Side-chain swaps in a nanobody against a scytalone dehydratase-like protein

The target is a scytalone dehydratase-like domain-containing protein from sordariomyceta.

Target sequence: MAKQPSFQDIIGCQAALYEWAESYDTKDWERLSKIVAPVLRIDYRSFLNMLWEEMPAEQFIAMASDQNVLGNKRLKTQHLVGVTKWVQTSENEITGYHQMRVAHQRYKDDELKEVEIKGHAHGKGTVWYRRVDEVWKFAGIEPDIRWGEYDHEKIFERHE

Starting nanobody, numbered sequentially along the chain: EVQLVESGGGLVQPGGSLRLSCAASGFEFKYSIMYWVRQAPGKGLEWVSEISTLSGKTKYPDSVKGRFTISRDNAKNTLYLQMNSLRPEDTAVYYCAKLNPFNRSIDSLYRGQGTLVTVSS

All structures here are predicted, and each binding outcome is computed from them rather than measured.

Trial 1. Gain, loss or no change from L54T in the starting nanobody?

Prediction: No real change. In CDR2, Leu54 hydrogen-bonds through its backbone to the target's Glu58. Threonine keeps that bond and adds a side-chain bond to the same residue, with no evident benefit. The starting nanobody remains the working design.

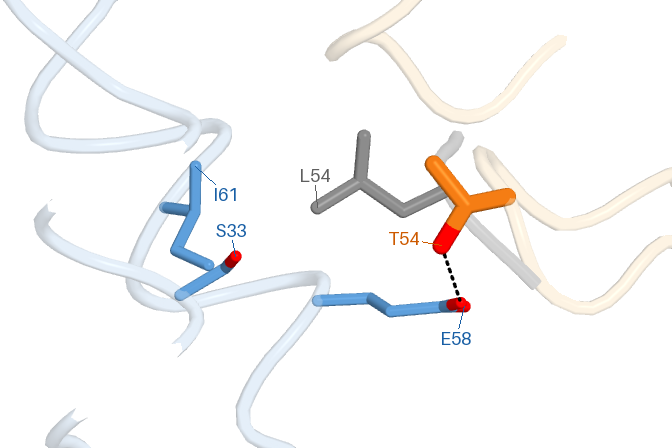
L54T, with the old side chain in gray, the new one in orange, and target residues Ser33, Glu58 and Ile61 in blue. Dashes in these pictures mark polar contacts in a single prediction; the discussion ignores those that don't recur across predictions.

Trial 2. Does Y110I reduce binding to the target?

Prediction: No, binding holds. Tyr110 in CDR3 only grazes the target's Gln67 and Asn68, and isoleucine makes no lasting contact. There seems to be little to lose here, and the working design keeps tyrosine.

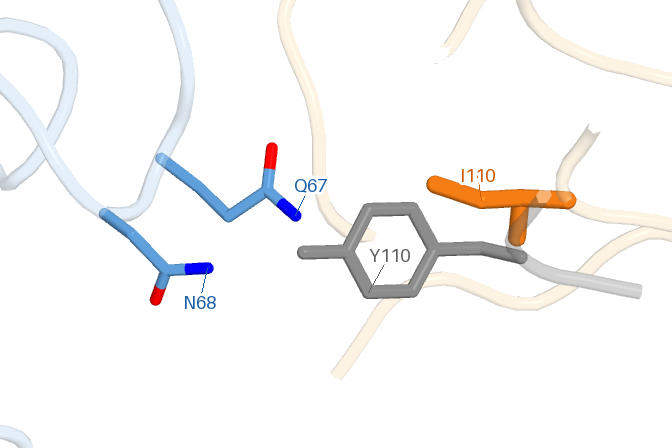
Y110I beside target residues Gln67 and Asn68.

Trial 3. After T53R, how well does this nanobody bind?

Prediction: Probably less well than before. Thr53 in CDR2 makes a backbone hydrogen bond to the target's Glu58. With arginine, the nanobody cannot be placed reliably, so its contacts are unknown. The long side chain may not fit against the target helix. Thr53 stays.

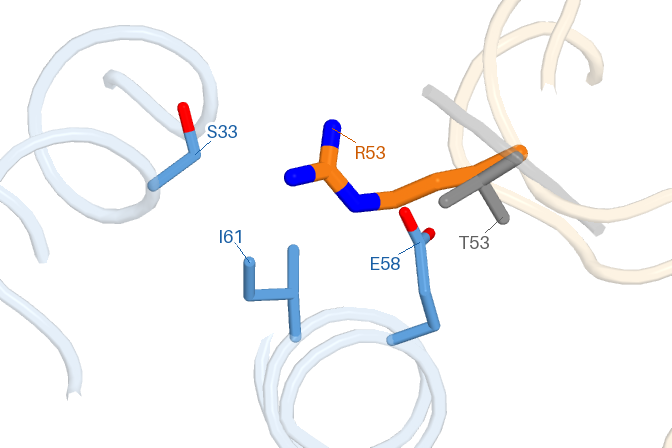
T53R with target residues Ser33, Glu58 and Ile61.

Trial 4. Is the interaction with the target likely to be reinforced by L99F+R104D?

Prediction: Yes, likely reinforced. Both swaps lie in CDR3. Leu99 merely brushes the target's Gln59 and Ala62, whereas phenylalanine rests against both and reaches Met63. Arg104 lies against target Gln59 and hydrogen-bonds to it, while aspartate has no steady partner. The binder's Pro101 and Phe102 also lose contact with target Ala62 and Met63, respectively. Fuller coverage of the helix by the ring could outweigh these losses, but neither swap is tested alone. Both enter the working design.

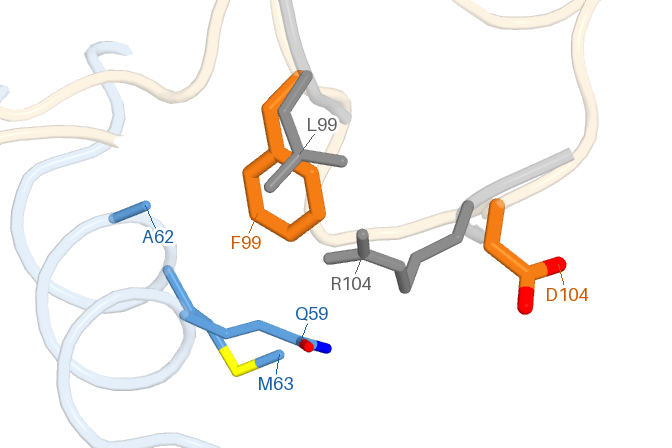
L99F+R104D with target residues Gln59, Ala62 and Met63.

Trial 5. Gain, loss or no change from S52Y?

Prediction: Essentially no change. Ser52 in CDR2 hydrogen-bonds to the target's Glu58. Tyrosine instead lies against Pro56 and Glu58, and the binder's Phe102 picks up target Asn68. The added packing may just offset the lost bond. The swap is not kept.

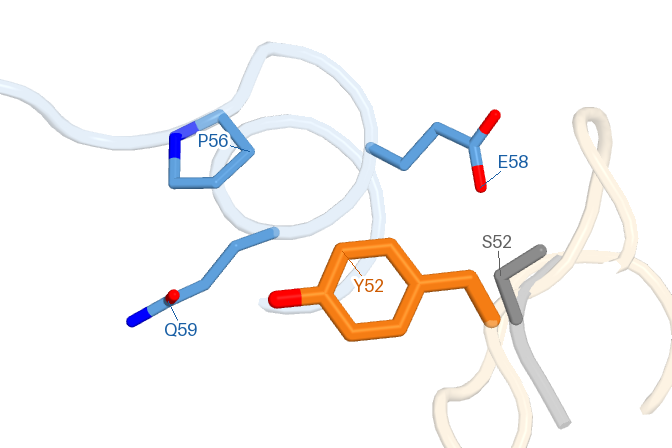
S52Y near target residues Pro56, Glu58 and Gln59.

Trial 6. Does F99I+F102W reduce binding to the target?

Prediction: Yes, it reduces it greatly. In CDR3, Phe99 covers the target's Gln59, Ala62 and Met63, while Phe102 meets its Val69 and Arg158. The variant has no dependable modelled position. Isoleucine may cover too little, or tryptophan may need too much room, but the effects cannot be separated. Both phenylalanines stay.

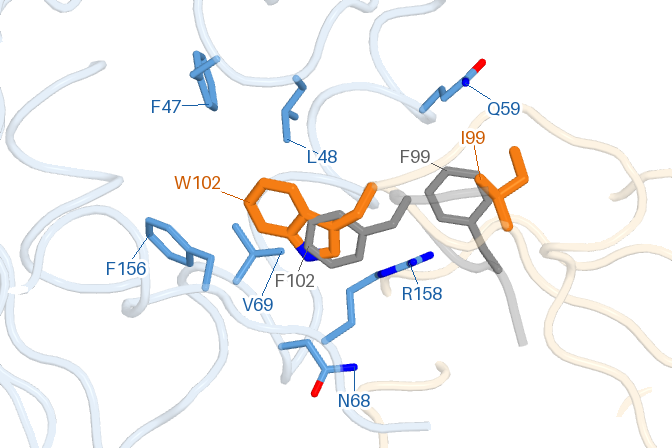
F99I+F102W among target residues including Leu48, Gln59, Val69 and Arg158.

Trial 7. After I33P, how well does this nanobody bind?

Prediction: Probably less well than before. Ile33 in CDR1 sits against the target's Gln59 and Ala62, whereas proline scarcely reaches Ala62. The binder also loses the bond from Ser52 to target Glu58 and the contact of Phe99 with target Met63. Proline is shorter and constrains the backbone, which may unsettle its neighbours. Ile33 is retained.

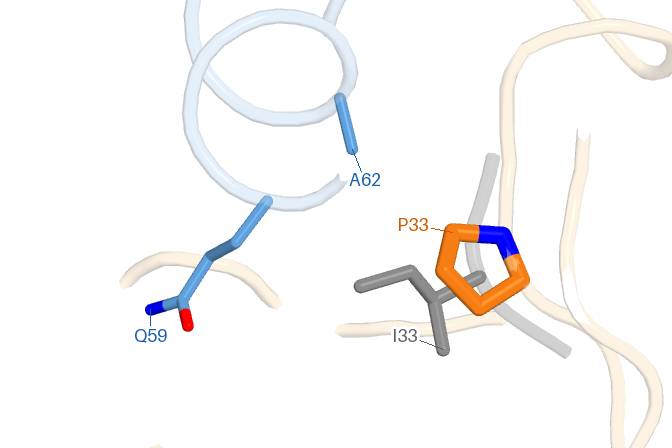
I33P beside target residues Gln59 and Ala62.

Trial 8. Is the interaction with the target likely to be reinforced by E28K?

Prediction: No, likely undermined severely. Glu28 in CDR1 only skims the target's Trp29, Ser65 and Lys73, yet lysine leaves no trustworthy model of the complex. Such light contacts do not explain so large a loss, though repulsion between the new lysine and target Lys73 might. Glu28 stays.

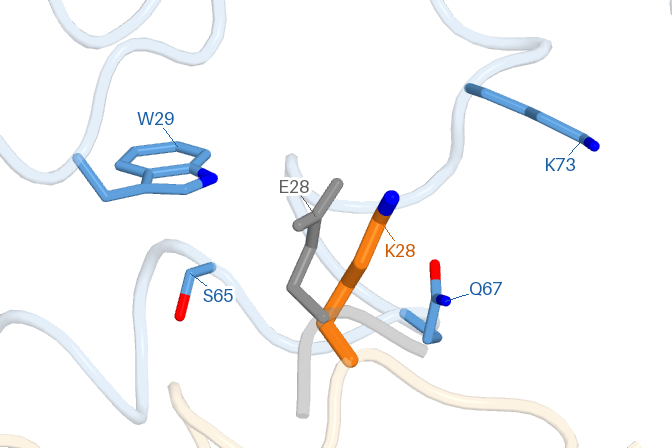
E28K with target residues Trp29, Ser65, Gln67 and Lys73.

Trial 9. Gain, loss or no change from P101Y?

Prediction: A large loss. Pro101 in CDR3 nestles against the target's Met63 and Asp66, and with tyrosine the nanobody's placement becomes uncertain. Proline is compact and stiffens a loop, so a large aromatic residue could spoil both fit and shape. The working design keeps proline.

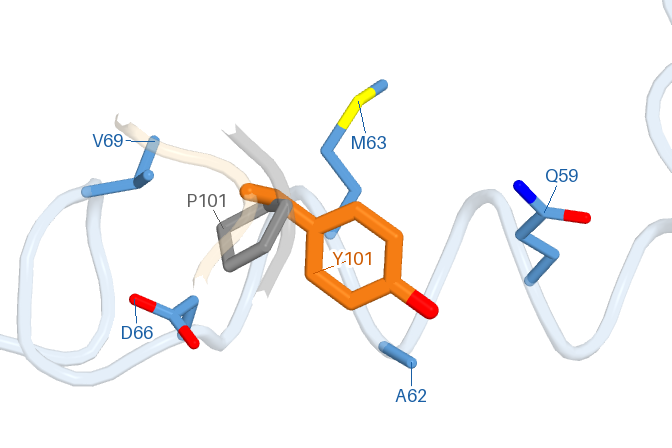
P101Y near target residues Ala62, Met63, Asp66 and Val69.

Trial 10. Does T53P reduce binding to the target?

Prediction: No, it increases it. In the working design, Thr53 hydrogen-bonds to the target's Glu58 through backbone and side chain. Proline trades these bonds for packing against Glu58. The binder's Ser52 also loses its bond to that residue, while Phe102 gains target Leu48. Proline may hold CDR2 in a favorable shape that is worth more than the lost bonds. T53P is carried forward.

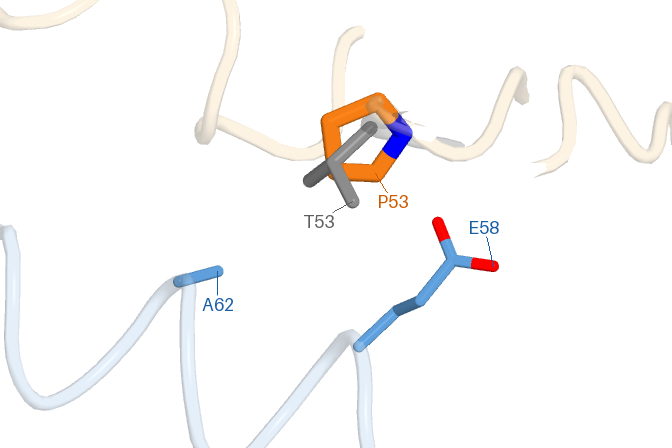
T53P beside target residues Glu58 and Ala62.

Trial 11. After S52W, how well does this nanobody bind?

Prediction: Probably better than before. Ser52 now hardly meets the target's Glu58, whereas tryptophan spreads across Pro56, Glu58 and Gln59. The binder's Glu28 and Phe102 gain target Ser65 and Met63, respectively, while its Ile33 and Phe99 lose Ala62 and Met63. The broad ring probably buries more surface than tyrosine does in trial 5, though serine also no longer has a hydrogen bond to give up. S52W joins the working design.

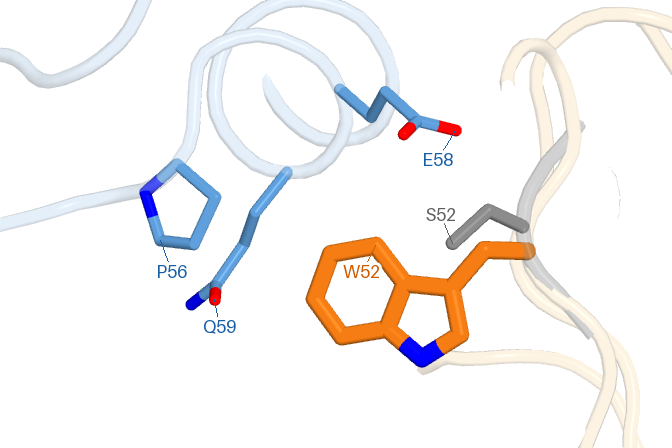
S52W with target residues Pro56, Glu58 and Gln59.

Trial 12. Is the interaction with the target likely to be reinforced by P101W?

Prediction: No, likely undermined badly. Tryptophan keeps proline's contacts with the target's Met63 and Asp66 and adds Val69, but the binder's Phe99 comes away from target Gln59 and Ala62. Together with P101Y, this suggests that added bulk or lost rigidity here disturbs CDR3. Pro101 stays.

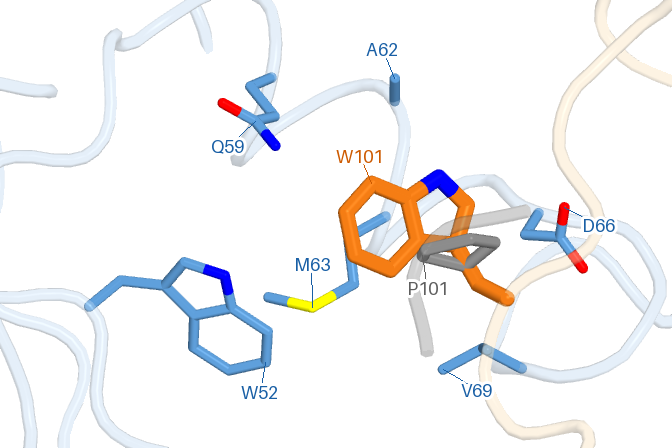
P101W among target residues including Met63, Asp66 and Val69.

Trial 13. Gain, loss or no change from P53L?

Prediction: A large loss. Like proline, leucine rests on the target's Glu58, and it adds a backbone bond there and contact with target Ile61. The binder's Tyr31 gains a backbone bond to target Ser65 and its Ile33 regains Ala62, while its Glu28 and Phe102 lose Ser65 and Met63. These mixed changes do not explain the drop. Since arginine also fares poorly, the position seems to suit compact residues. Pro53 is retained.

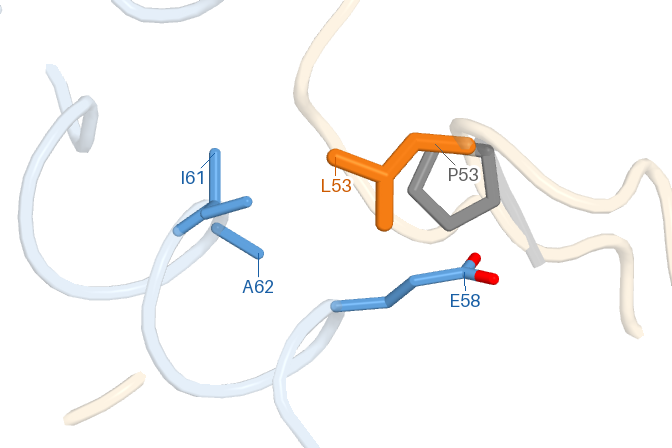
P53L with target residues Glu58, Ile61 and Ala62.

Trial 14. Does S55K reduce binding to the target?

Prediction: No, binding holds. Ser55 in CDR2 bonds to the target's Glu58 through backbone and side chain. Lysine makes only glancing contact, and the binder's Leu54 loses its backbone bond to Glu58 too. Attraction between opposite charges may compensate, or these bonds may contribute little. The working design keeps serine.

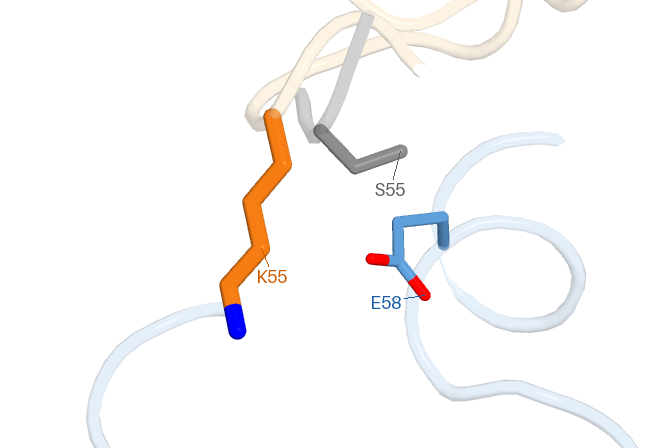
S55K beside target residue Glu58.

Trial 15. After F27N, how well does this nanobody bind?

Prediction: Probably far less well than before. Phe27 in CDR1 leans on the target's Gln67, whereas asparagine just brushes Lys73. The binder's Lys98 loses its hydrogen bond to Gln67, and its Glu28 and Phe102 part from target Trp29 and Met63. Binder residues Ile33, Phe99 and Pro101 gain packing without making up the difference. The ring may both cover Gln67 and brace the surrounding loops. Phe27 stays.

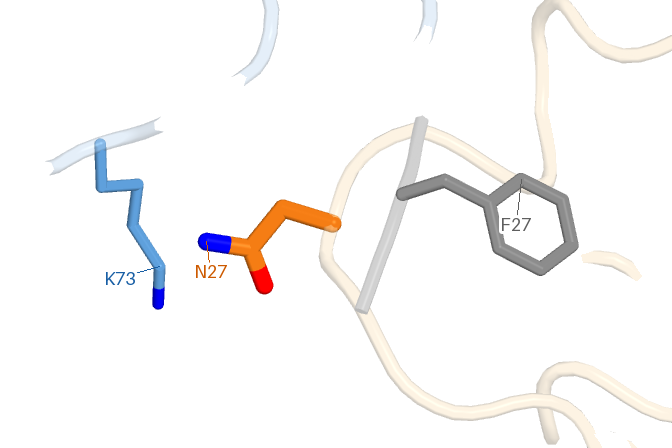
F27N near target residue Lys73, with the old binder laid onto the new pose.

The best design overall carries S52W+T53P+L99F+R104D. It is predicted to bind far better than the start, and its interface is modelled with confidence.

Final sequence: EVQLVESGGGLVQPGGSLRLSCAASGFEFKYSIMYWVRQAPGKGLEWVSEIWPLSGKTKYPDSVKGRFTISRDNAKNTLYLQMNSLRPEDTAVYYCAKFNPFNDSIDSLYRGQGTLVTVSS

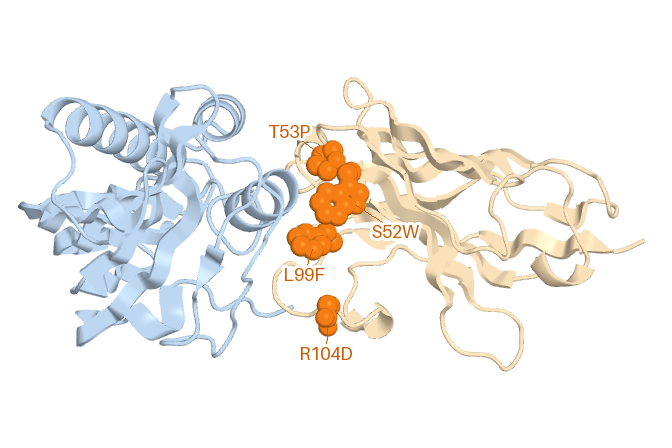
The final complex, with the target in pale blue, the binder in pale orange, and the side chains that differ from the start as orange spheres.

The predictions favor aromatic cover over the target's Pro56 and the helix from Glu58 to Met63. The binder supplies it through Trp52 and Phe99, although the gain with Phe99 is seen only alongside Asp104. Compact, rigid prolines suit binder positions 53 and 101, and isoleucine suits 33. The binder's Phe102 meets a hydrophobic target patch of Leu48, Met50, Met63 and Val69.

They also favor keeping the binder's aromatic Phe27 against target Gln67, and its acidic Glu28, which forms a salt bridge with target Lys73 in the final model. The binder's Lys98 pairs with target Asp66, and its Tyr31 lies against Trp29 and Ile61, though neither position is varied. Individual hydrogen bonds to target Glu58 appear to matter less than shape, and binder positions 54, 55 and 110 tolerate the swaps tried.

On the binder, the predictions argue against arginine or leucine at 53, large aromatics at 101, proline at 33, lysine at 28, asparagine at 27, and the combination F99I+F102W.